Biochemist: The binder covers a patch where a loop runs into a helix on FAD-dependent thymidylate synthase from Candidatus Saccharibacteria.

The target sequence is MKITEASARLLNPFLDDLSDEFYLQMLLRHVEKCGRICYLSEPKNPEGSTEKFVQMLIKNGHESPLEHGSCTFKIVTDRAISQEIVRHRLASYSQESTRYCNYANGKFAREITVIESSGLAENEAREWLNLMEMSERTYLHQIDAGVKPEKARDVLPLCLKTELMMTANFREWRHFLKLRGSRMAHPEIRKLARQIYEVFQQAIPVLVEDIEIFDDDAE

The starting minibinder is GIDVDRLRRYIRDNPESFSSTDARLLEEAMQVYERGRLTDARAVQYFLAFLSDENNPAHRRIVAESLRR

Structure prediction before any mutation:
């Protein structure tokens, strides 16, 4: 059995040639170009840098031009959290399926991968680990006994790793971060929101500088 | 090919016309082009992304002159 952590990584179409910052800043300039058309009928067209223009849009609540920039994150998480993520309806998703996967197959090396549950005390974490190992053993035994993968998967835990691609525009990313970065969000989804936030904060900070991600470890 | 040295000189000689972010990202793209990792057409697209003249009309002219070589 493998244990891994949840993660979110930007898909950069330039791969190793150009930085995430280059890519996201290019998208932000596309947003600016599209957004400035809204001011052609105004008495005075606003001037300034891309960052100042986008900051003005956000400060004034005129966020619709942000919809012209979009990007994709590859998200590694558990089955339970993935079901919450896909409820963000203004995004596009492609997700790894468990219905046809056979974890006893050589591709999976006869083992499952689970997402570590954070925040458990030592005893509860030990009990969690024991149950995950029992779930794996039971699954492999049922497959060996001829149970079809789509039925044997009934014994797999909610912590089972899944992978999904999530594509959203910048306005929807802001909404996702505000909702899933808040104190009320599940800690595991807030971990993903923080990672996505950090990508934007590092590359195009104006997009997210007004957004706060709740810090579980403050104090 | 593209005369990236002309573009570098223009950026160096006009520091008030470029944010530090623009200058750094343009230099990144010029270096990738010089390593042979970009076609001329792709490099043109990337340079134009940061040399749009919506805030500085003079940039359009130097981009065109640099991209014709």
């Amino acid at each position: 059995m493998k244990i891994t952590e949840a993660s979110a990584r930007l898909l950069n179409p330039f791969l190793d040639d150009l930085s995430d910052e280059f890519y996201l800043q290019m998208l932000l300039r596309h947003v600016e170009k599209c957004g400035r058309i809204c001011y052609l009928s105004e008495p005075k067209n606003p001037e300034g840098s891309t960052e100042k223009f986008v900051q003005m849009l956000i400060k004034n609540g005129h966020e619709s031009p942000l919809e012209h920039g979009s990007c994709t994150f590859k998200i590694v998480t558990d089955r339970a959290i993935s079901q919450e993520i896909v409820r963000h309806r203004l995004a596009s998703y492609s997700q790894e399926s468990t219905r046809y996967c056979n974890y006893a197959n050589g591709k999976f090396a006869r083992e499952i991968t689970v997402i570590e549950s954070s925040g458990l005390a030592e005893n509860e974490a030990r009990e969690w680990l024991n149950l995950m190992e029992m779930s794996e053993r039971t699954y492999l035994h049922q497959i060996d006994a001829g149970v079809k993968p789509e039925k044997a998967r009934d014994v797999l835990p909610l912590c089972l790793k899944t992978e999904l691609m999530m594509t959203a525009n910048f306005r929807e990313w802001r909404h996702f971060l505000k909702l899933r970065g808040s104190r009320m969000a599940h800690p595991e989804i807030r971990k993903l929101a923080r990672q996505i936030y950090e990508v934007f904060q590092q590359a195009i900070p104006v997009l997210v500088e007004d957004i706060e991600i709740f810090d579980d470890d403050a104090e | 090919g593209i005369d990236v040295d002309r573009l570098r000189r223009y950026i160096r000689d006009n520091p008030e016309s470029f944010s530090s972010t623009d200058a750094r990202l343009l230099e990144e793209a010029m270096q990738v082009y010089e390593r042979g990792r970009l076609t001329d057409a792709r490099a043109v697209q990337y340079f134009l992304a940061f040399l749009s003249d919506e805030n500085n009309p003079a940039h359009r002219r130097i981009v065109a002159e640099s991209l014709r070589r």

What does that surface offer?

Structural biologist: The target's Phe14, Leu18, Phe22 and Met26 form a hydrophobic strip, bordered by Asp17, Ser19, Glu21, Gln25 and Arg29. The binder meets it with helices 2 and 3 and the loop between them. All structures and binding changes here come from computation, not measurement. We compare each mutant with the template, the best design so far.

Biochemist: What do the binder replacements L25F, A29E and R37K do?

Structural biologist: Computed binding goes down sharply, with no reliable placement on the target. In the template, Leu25 and Ala29 touch the target's Phe22, and Arg37 pairs with its Asp17. A charge beside that ring could be costly, but I can't separate the replacements.

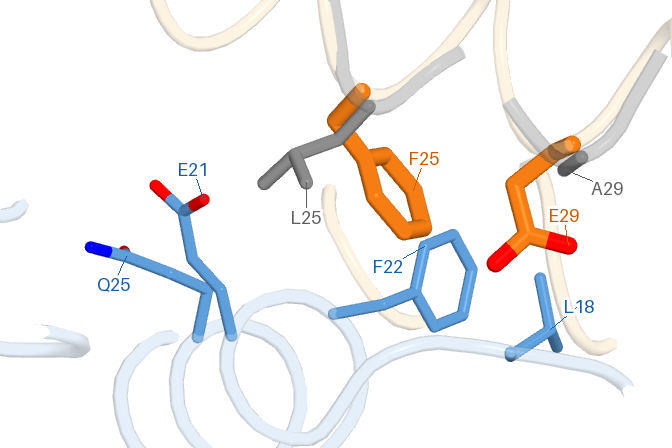
L25F and A29E overlaid on the template's pose near target Leu18, Glu21, Phe22 and Gln25, with old side chains gray, new ones orange and target residues blue. Dashes in these pictures mark polar contacts in a single prediction; the text follows the consensus of the predictions, so the two can differ.

Biochemist: And L25R, R37Y and Y46I?

Structural biologist: This mutant is predicted to bind far worse, again without a trustworthy pose. It puts a charge at a hydrophobic contact, removes the salt bridge to target Asp17 and shortens the side chain lying across the strip. Any of those could matter.

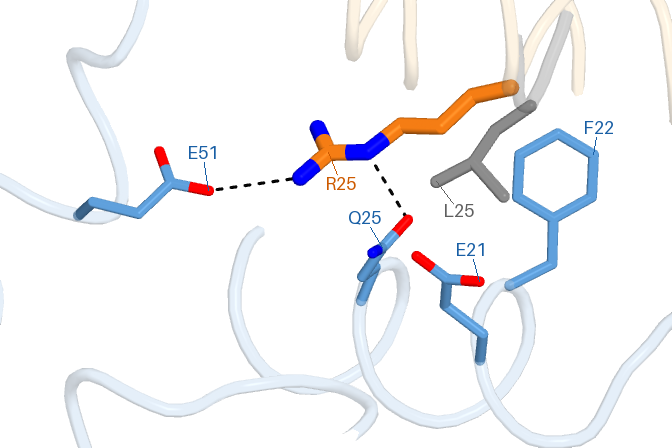
L25R with target Glu21, Phe22 and Gln25.

Biochemist: What about Y46M with L48E?

Structural biologist: That pair is predicted to bind better and becomes the template. Like the tyrosine, Met46 touches target Phe14, Leu18, Phe22 and Met26, and its flexible chain may fit them more comfortably. Position 48 has no lasting contact either way, while binder Thr21 now reaches target Gln25. Neither replacement can take sole credit.

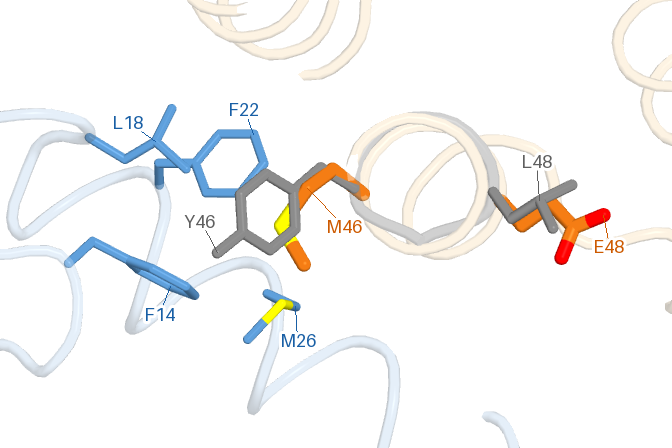
Y46M and L48E with target Phe14, Leu18, Phe22 and Met26.

Biochemist: How does R42I fare?

Structural biologist: Computed binding goes down. Arg42, in helix 3, only grazes target Phe14, and isoleucine loses that touch, perhaps because it is shorter. Binder Thr21 also leaves target Gln25.

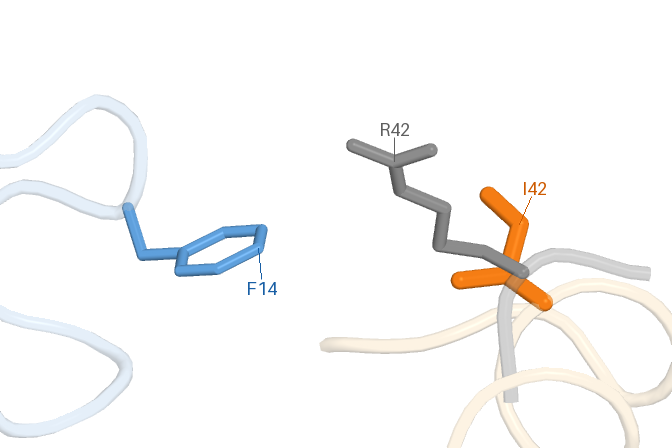
R42I with target Phe14.

Biochemist: And V32A, in helix 2?

Structural biologist: Computed binding goes up, so Ala32 joins the template. Valine rests against target Asp17, whereas alanine just brushes Asp17 and Leu18. Less nonpolar bulk beside a carboxylate may help, as may alanine's preference for helices.

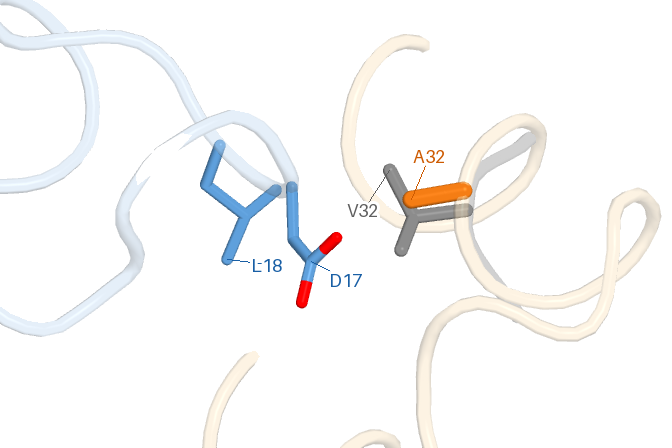
V32A with target Asp17 and Leu18.

Biochemist: What happens with R37T and F50I?

Structural biologist: The mutant is predicted to bind worse. Thr37 hydrogen-bonds to target Asp17, and binder Arg35 takes over the salt bridge. Phe50, in helix 3, spans target Phe22, Gln25, Met26 and Arg29, but isoleucine keeps only Phe22 and a backbone hydrogen bond to Arg29. Binder Met46 also loses target Leu18. The new polar contacts apparently don't make up for the lost packing.

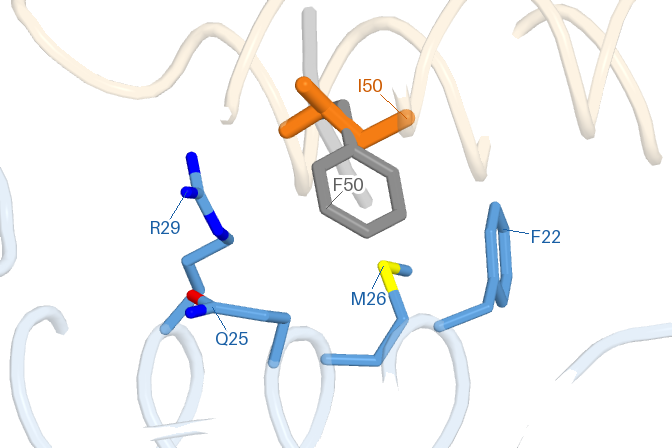
F50I with target Phe22, Gln25, Met26 and Arg29.

Biochemist: What about A29L alone?

Structural biologist: Predicted binding goes down. Alanine touches target Phe22 and leucine adds Leu18, but binder Met46 and Ala49 both lose target Met26. I infer that extra bulk here nudges helix 3 away.

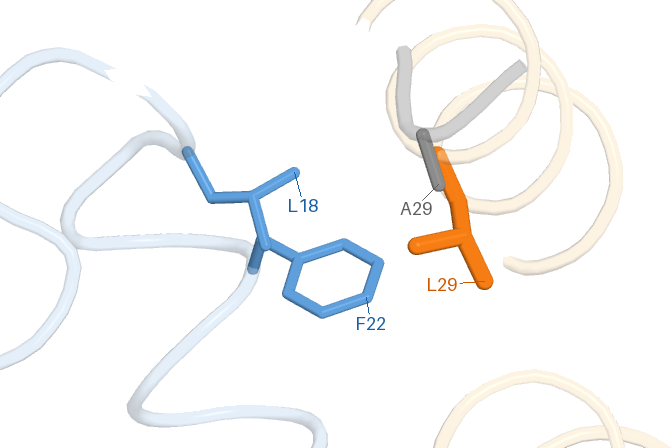
A29L with target Leu18 and Phe22.

Biochemist: And R37E, R42Q and E54F?

Structural biologist: Together they are predicted to bind much worse. Glu37 swaps the salt bridge with target Asp17 for like charges in close range, a plausible cause. Gln42 also leaves target Phe14, and binder Ala49 loses target Met26, although Phe54 settles against target Lys33.

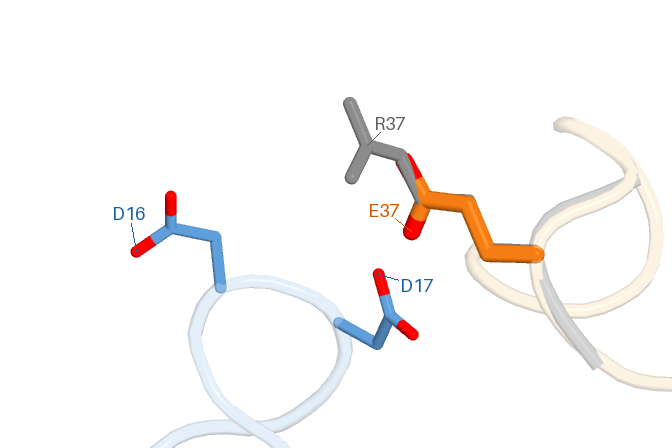
R37E with target Asp16 and Asp17.

Biochemist: What does D22V do?

Structural biologist: Computed binding stays about the same, and the template keeps Asp22. That helix 2 aspartate forms a salt bridge with target Arg29, which valine hardly reaches. The bridge seems to contribute little, as is common for ion pairs exposed to water.

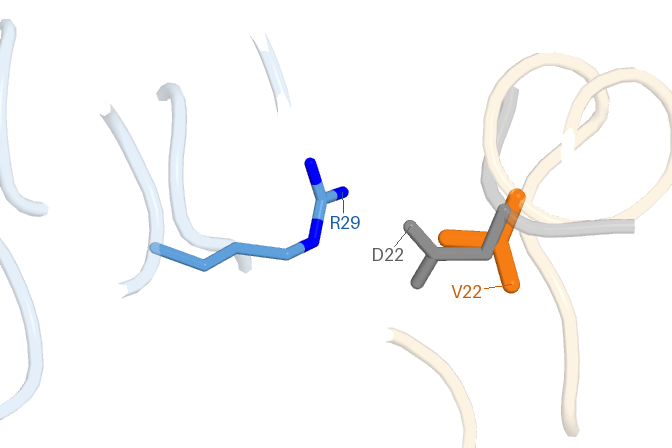
D22V with target Arg29.

Biochemist: How about R24K with F50L?

Structural biologist: There is a large drop in computed binding. Lys24 preserves the salt bridge to target Glu21, but Leu50 loses the ring's contact with target Gln25. Binder Met46 and Ala49 come off target Met26, and binder Leu25 off Glu21. I suspect the missing ring, though both replacements are present.

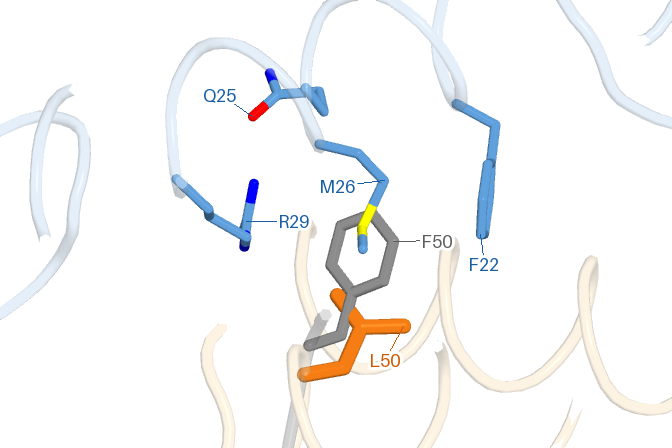
F50L with target Phe22, Gln25, Met26 and Arg29.

Biochemist: And E28Q, R37G and L38P?

Structural biologist: That combination is predicted to bind far worse. Glu28 hydrogen-bonds to the side chain and backbone of target Ser19 and lies against Leu18 and Phe22, while neutral glutamine only skims Leu18 and Ser19. Gly37 gives up the salt bridge to target Asp17. New contacts, including Pro38 against Asp17 and binder Ser20 with target Glu47, don't appear to compensate.

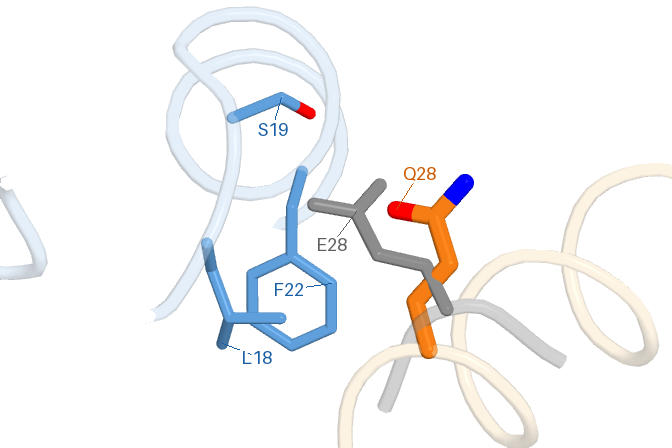
E28Q with target Leu18, Ser19 and Phe22.

Biochemist: What about S20D, N56L and H59F?

Structural biologist: Computed binding goes up, and all three enter the template. Position 20 is in helix 2 and the others are in helix 4. None touches the target consistently before or after, so contacts don't explain the gain.

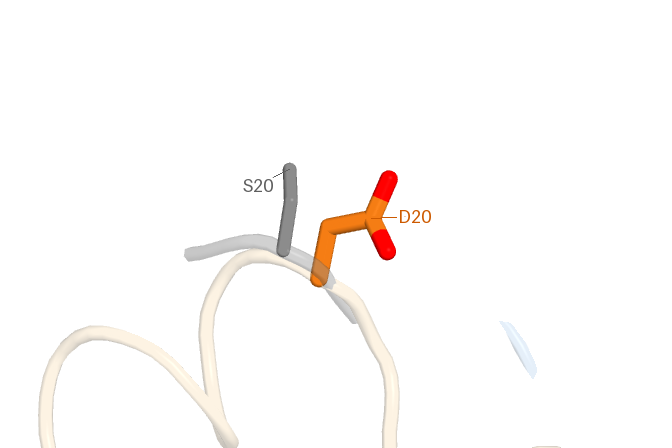
S20D, with no target residue close enough to be drawn.

Biochemist: How do E27D, A29L and M46Y fare?

Structural biologist: They are predicted to bind much worse. Position 27 stays off the interface, and Leu29 again adds target Leu18. Tyr46 keeps target Phe14 and Leu18 but loses Phe22 and Met26. Binder Glu28 also leaves Phe22, and Ala49 leaves Met26, which suggests crowding over the strip.

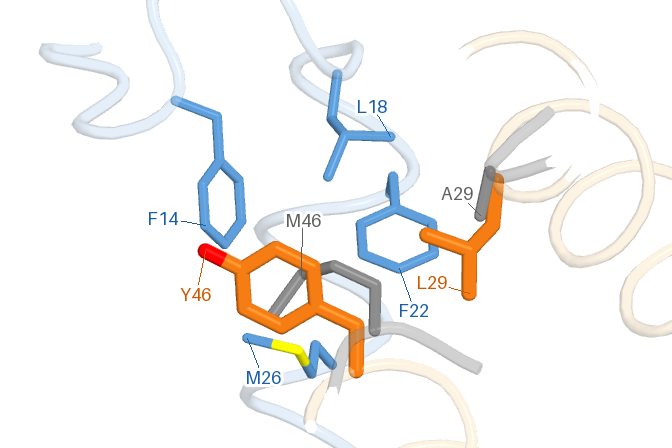
M46Y and A29L with target Phe14, Leu18, Phe22 and Met26.

Biochemist: And L25Q, R42M and F50Y?

Structural biologist: Computed binding goes down steeply, and no dependable pose emerges. Leu25 and Phe50 both lie against target Phe22 in the template, so making them more polar may be costly. The part played by Met42, where arginine grazes target Phe14, is unresolved.

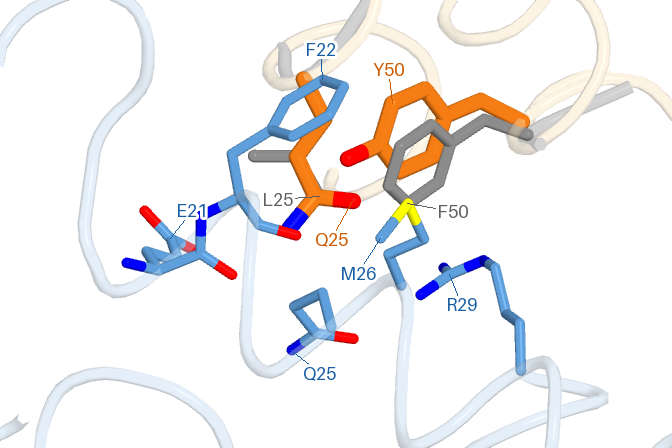
L25Q and F50Y overlaid on the template's pose near target Glu21, Phe22, Gln25, Met26 and Arg29.

Biochemist: What about just A29L and M46Y?

Structural biologist: This mutant is also predicted to bind far worse, so the drop doesn't require E27D. Leu29 covers target Leu18 and Phe22, while Tyr46 again misses Phe22 and Met26. The loss exceeds that of A29L alone, perhaps because the larger side chains compete for space.

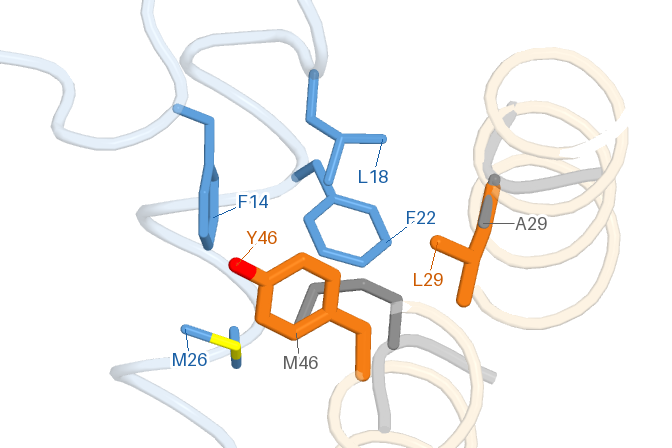
M46Y and A29L with target Phe14, Leu18, Phe22 and Met26.

Biochemist: And M46Y with P57A?

Structural biologist: Computed binding goes down. With Ala29 retained, Tyr46 reaches target Phe14, Leu18 and Phe22, but lacks methionine's contact with Met26. Position 57, in helix 4, stays clear of the target. This fits a preference for methionine, although P57A could contribute.

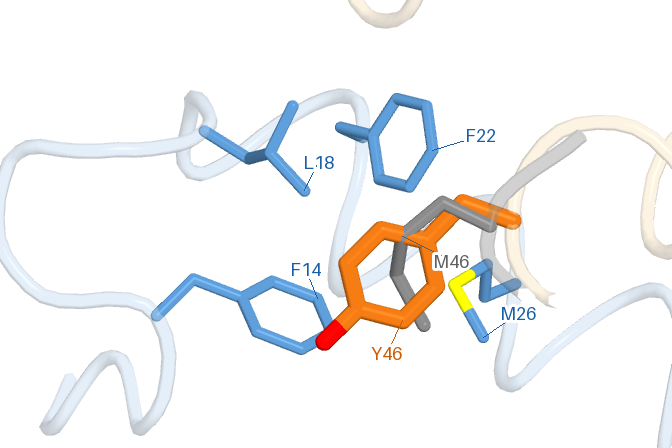
M46Y with target Phe14, Leu18, Phe22 and Met26.

Biochemist: What about Q31N, M46Y and P57A?

Structural biologist: The mutant is predicted to bind worse than the template. Tyr46 again misses target Met26, and positions 31 and 57 make no persistent contact before or after. Binder Ser19 gains a contact with target Glu47, apparently not enough to offset the loss.

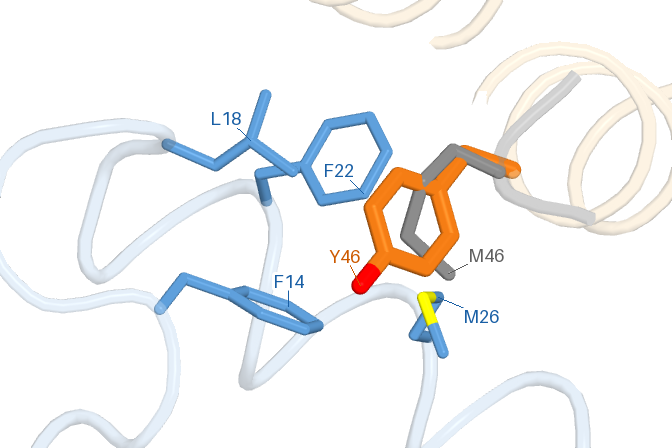
M46Y with target Phe14, Leu18, Phe22 and Met26.

Biochemist: Which design is best overall?

Structural biologist: The template carrying S20D, V32A, Y46M, L48E, N56L and H59F. It is predicted to bind far better than the start, with a confidently modelled interface.

Its sequence is GIDVDRLRRYIRDNPESFSDTDARLLEEAMQAYERGRLTDARAVQMFEAFLSDENLPAFRRIVAESLRR

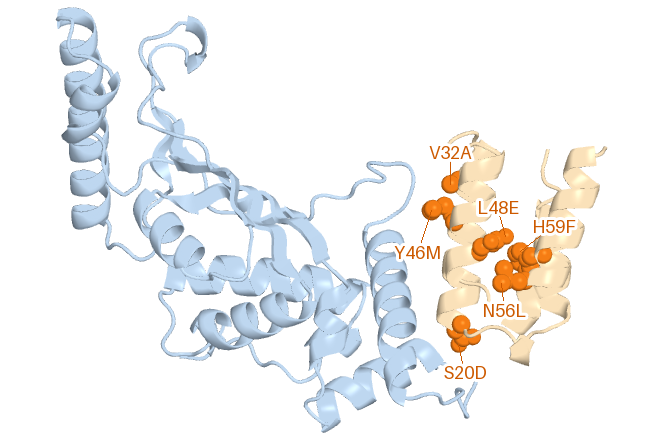
The final complex, with the target pale blue, the binder pale orange and side chains that differ from the start as orange spheres.

Biochemist: So what does this target want from a binder?

Structural biologist: The predictions favor close hydrophobic coverage of its Phe14, Leu18, Phe22 and Met26. On the binder, that means flexible Met46, aromatic Phe50 and nonpolar Leu25, with small alanines at 29 and 32 and Ala49 against target Met26. At the rim, they favor keeping binder Glu28 on target Ser19 and binder Arg37 on target Asp17. Binder Arg24 pairs with target Glu21, and Arg42 is favored over isoleucine, while the Asp22 salt bridge looks dispensable.

They argue against extra bulk at 29, especially alongside Tyr46, and against smaller aliphatic residues at 50, polar ones at 25 or negative charge facing target Asp17. Most of these preferences rest on combined replacements, so the evidence is most direct at binder positions 22, 29, 32 and 42.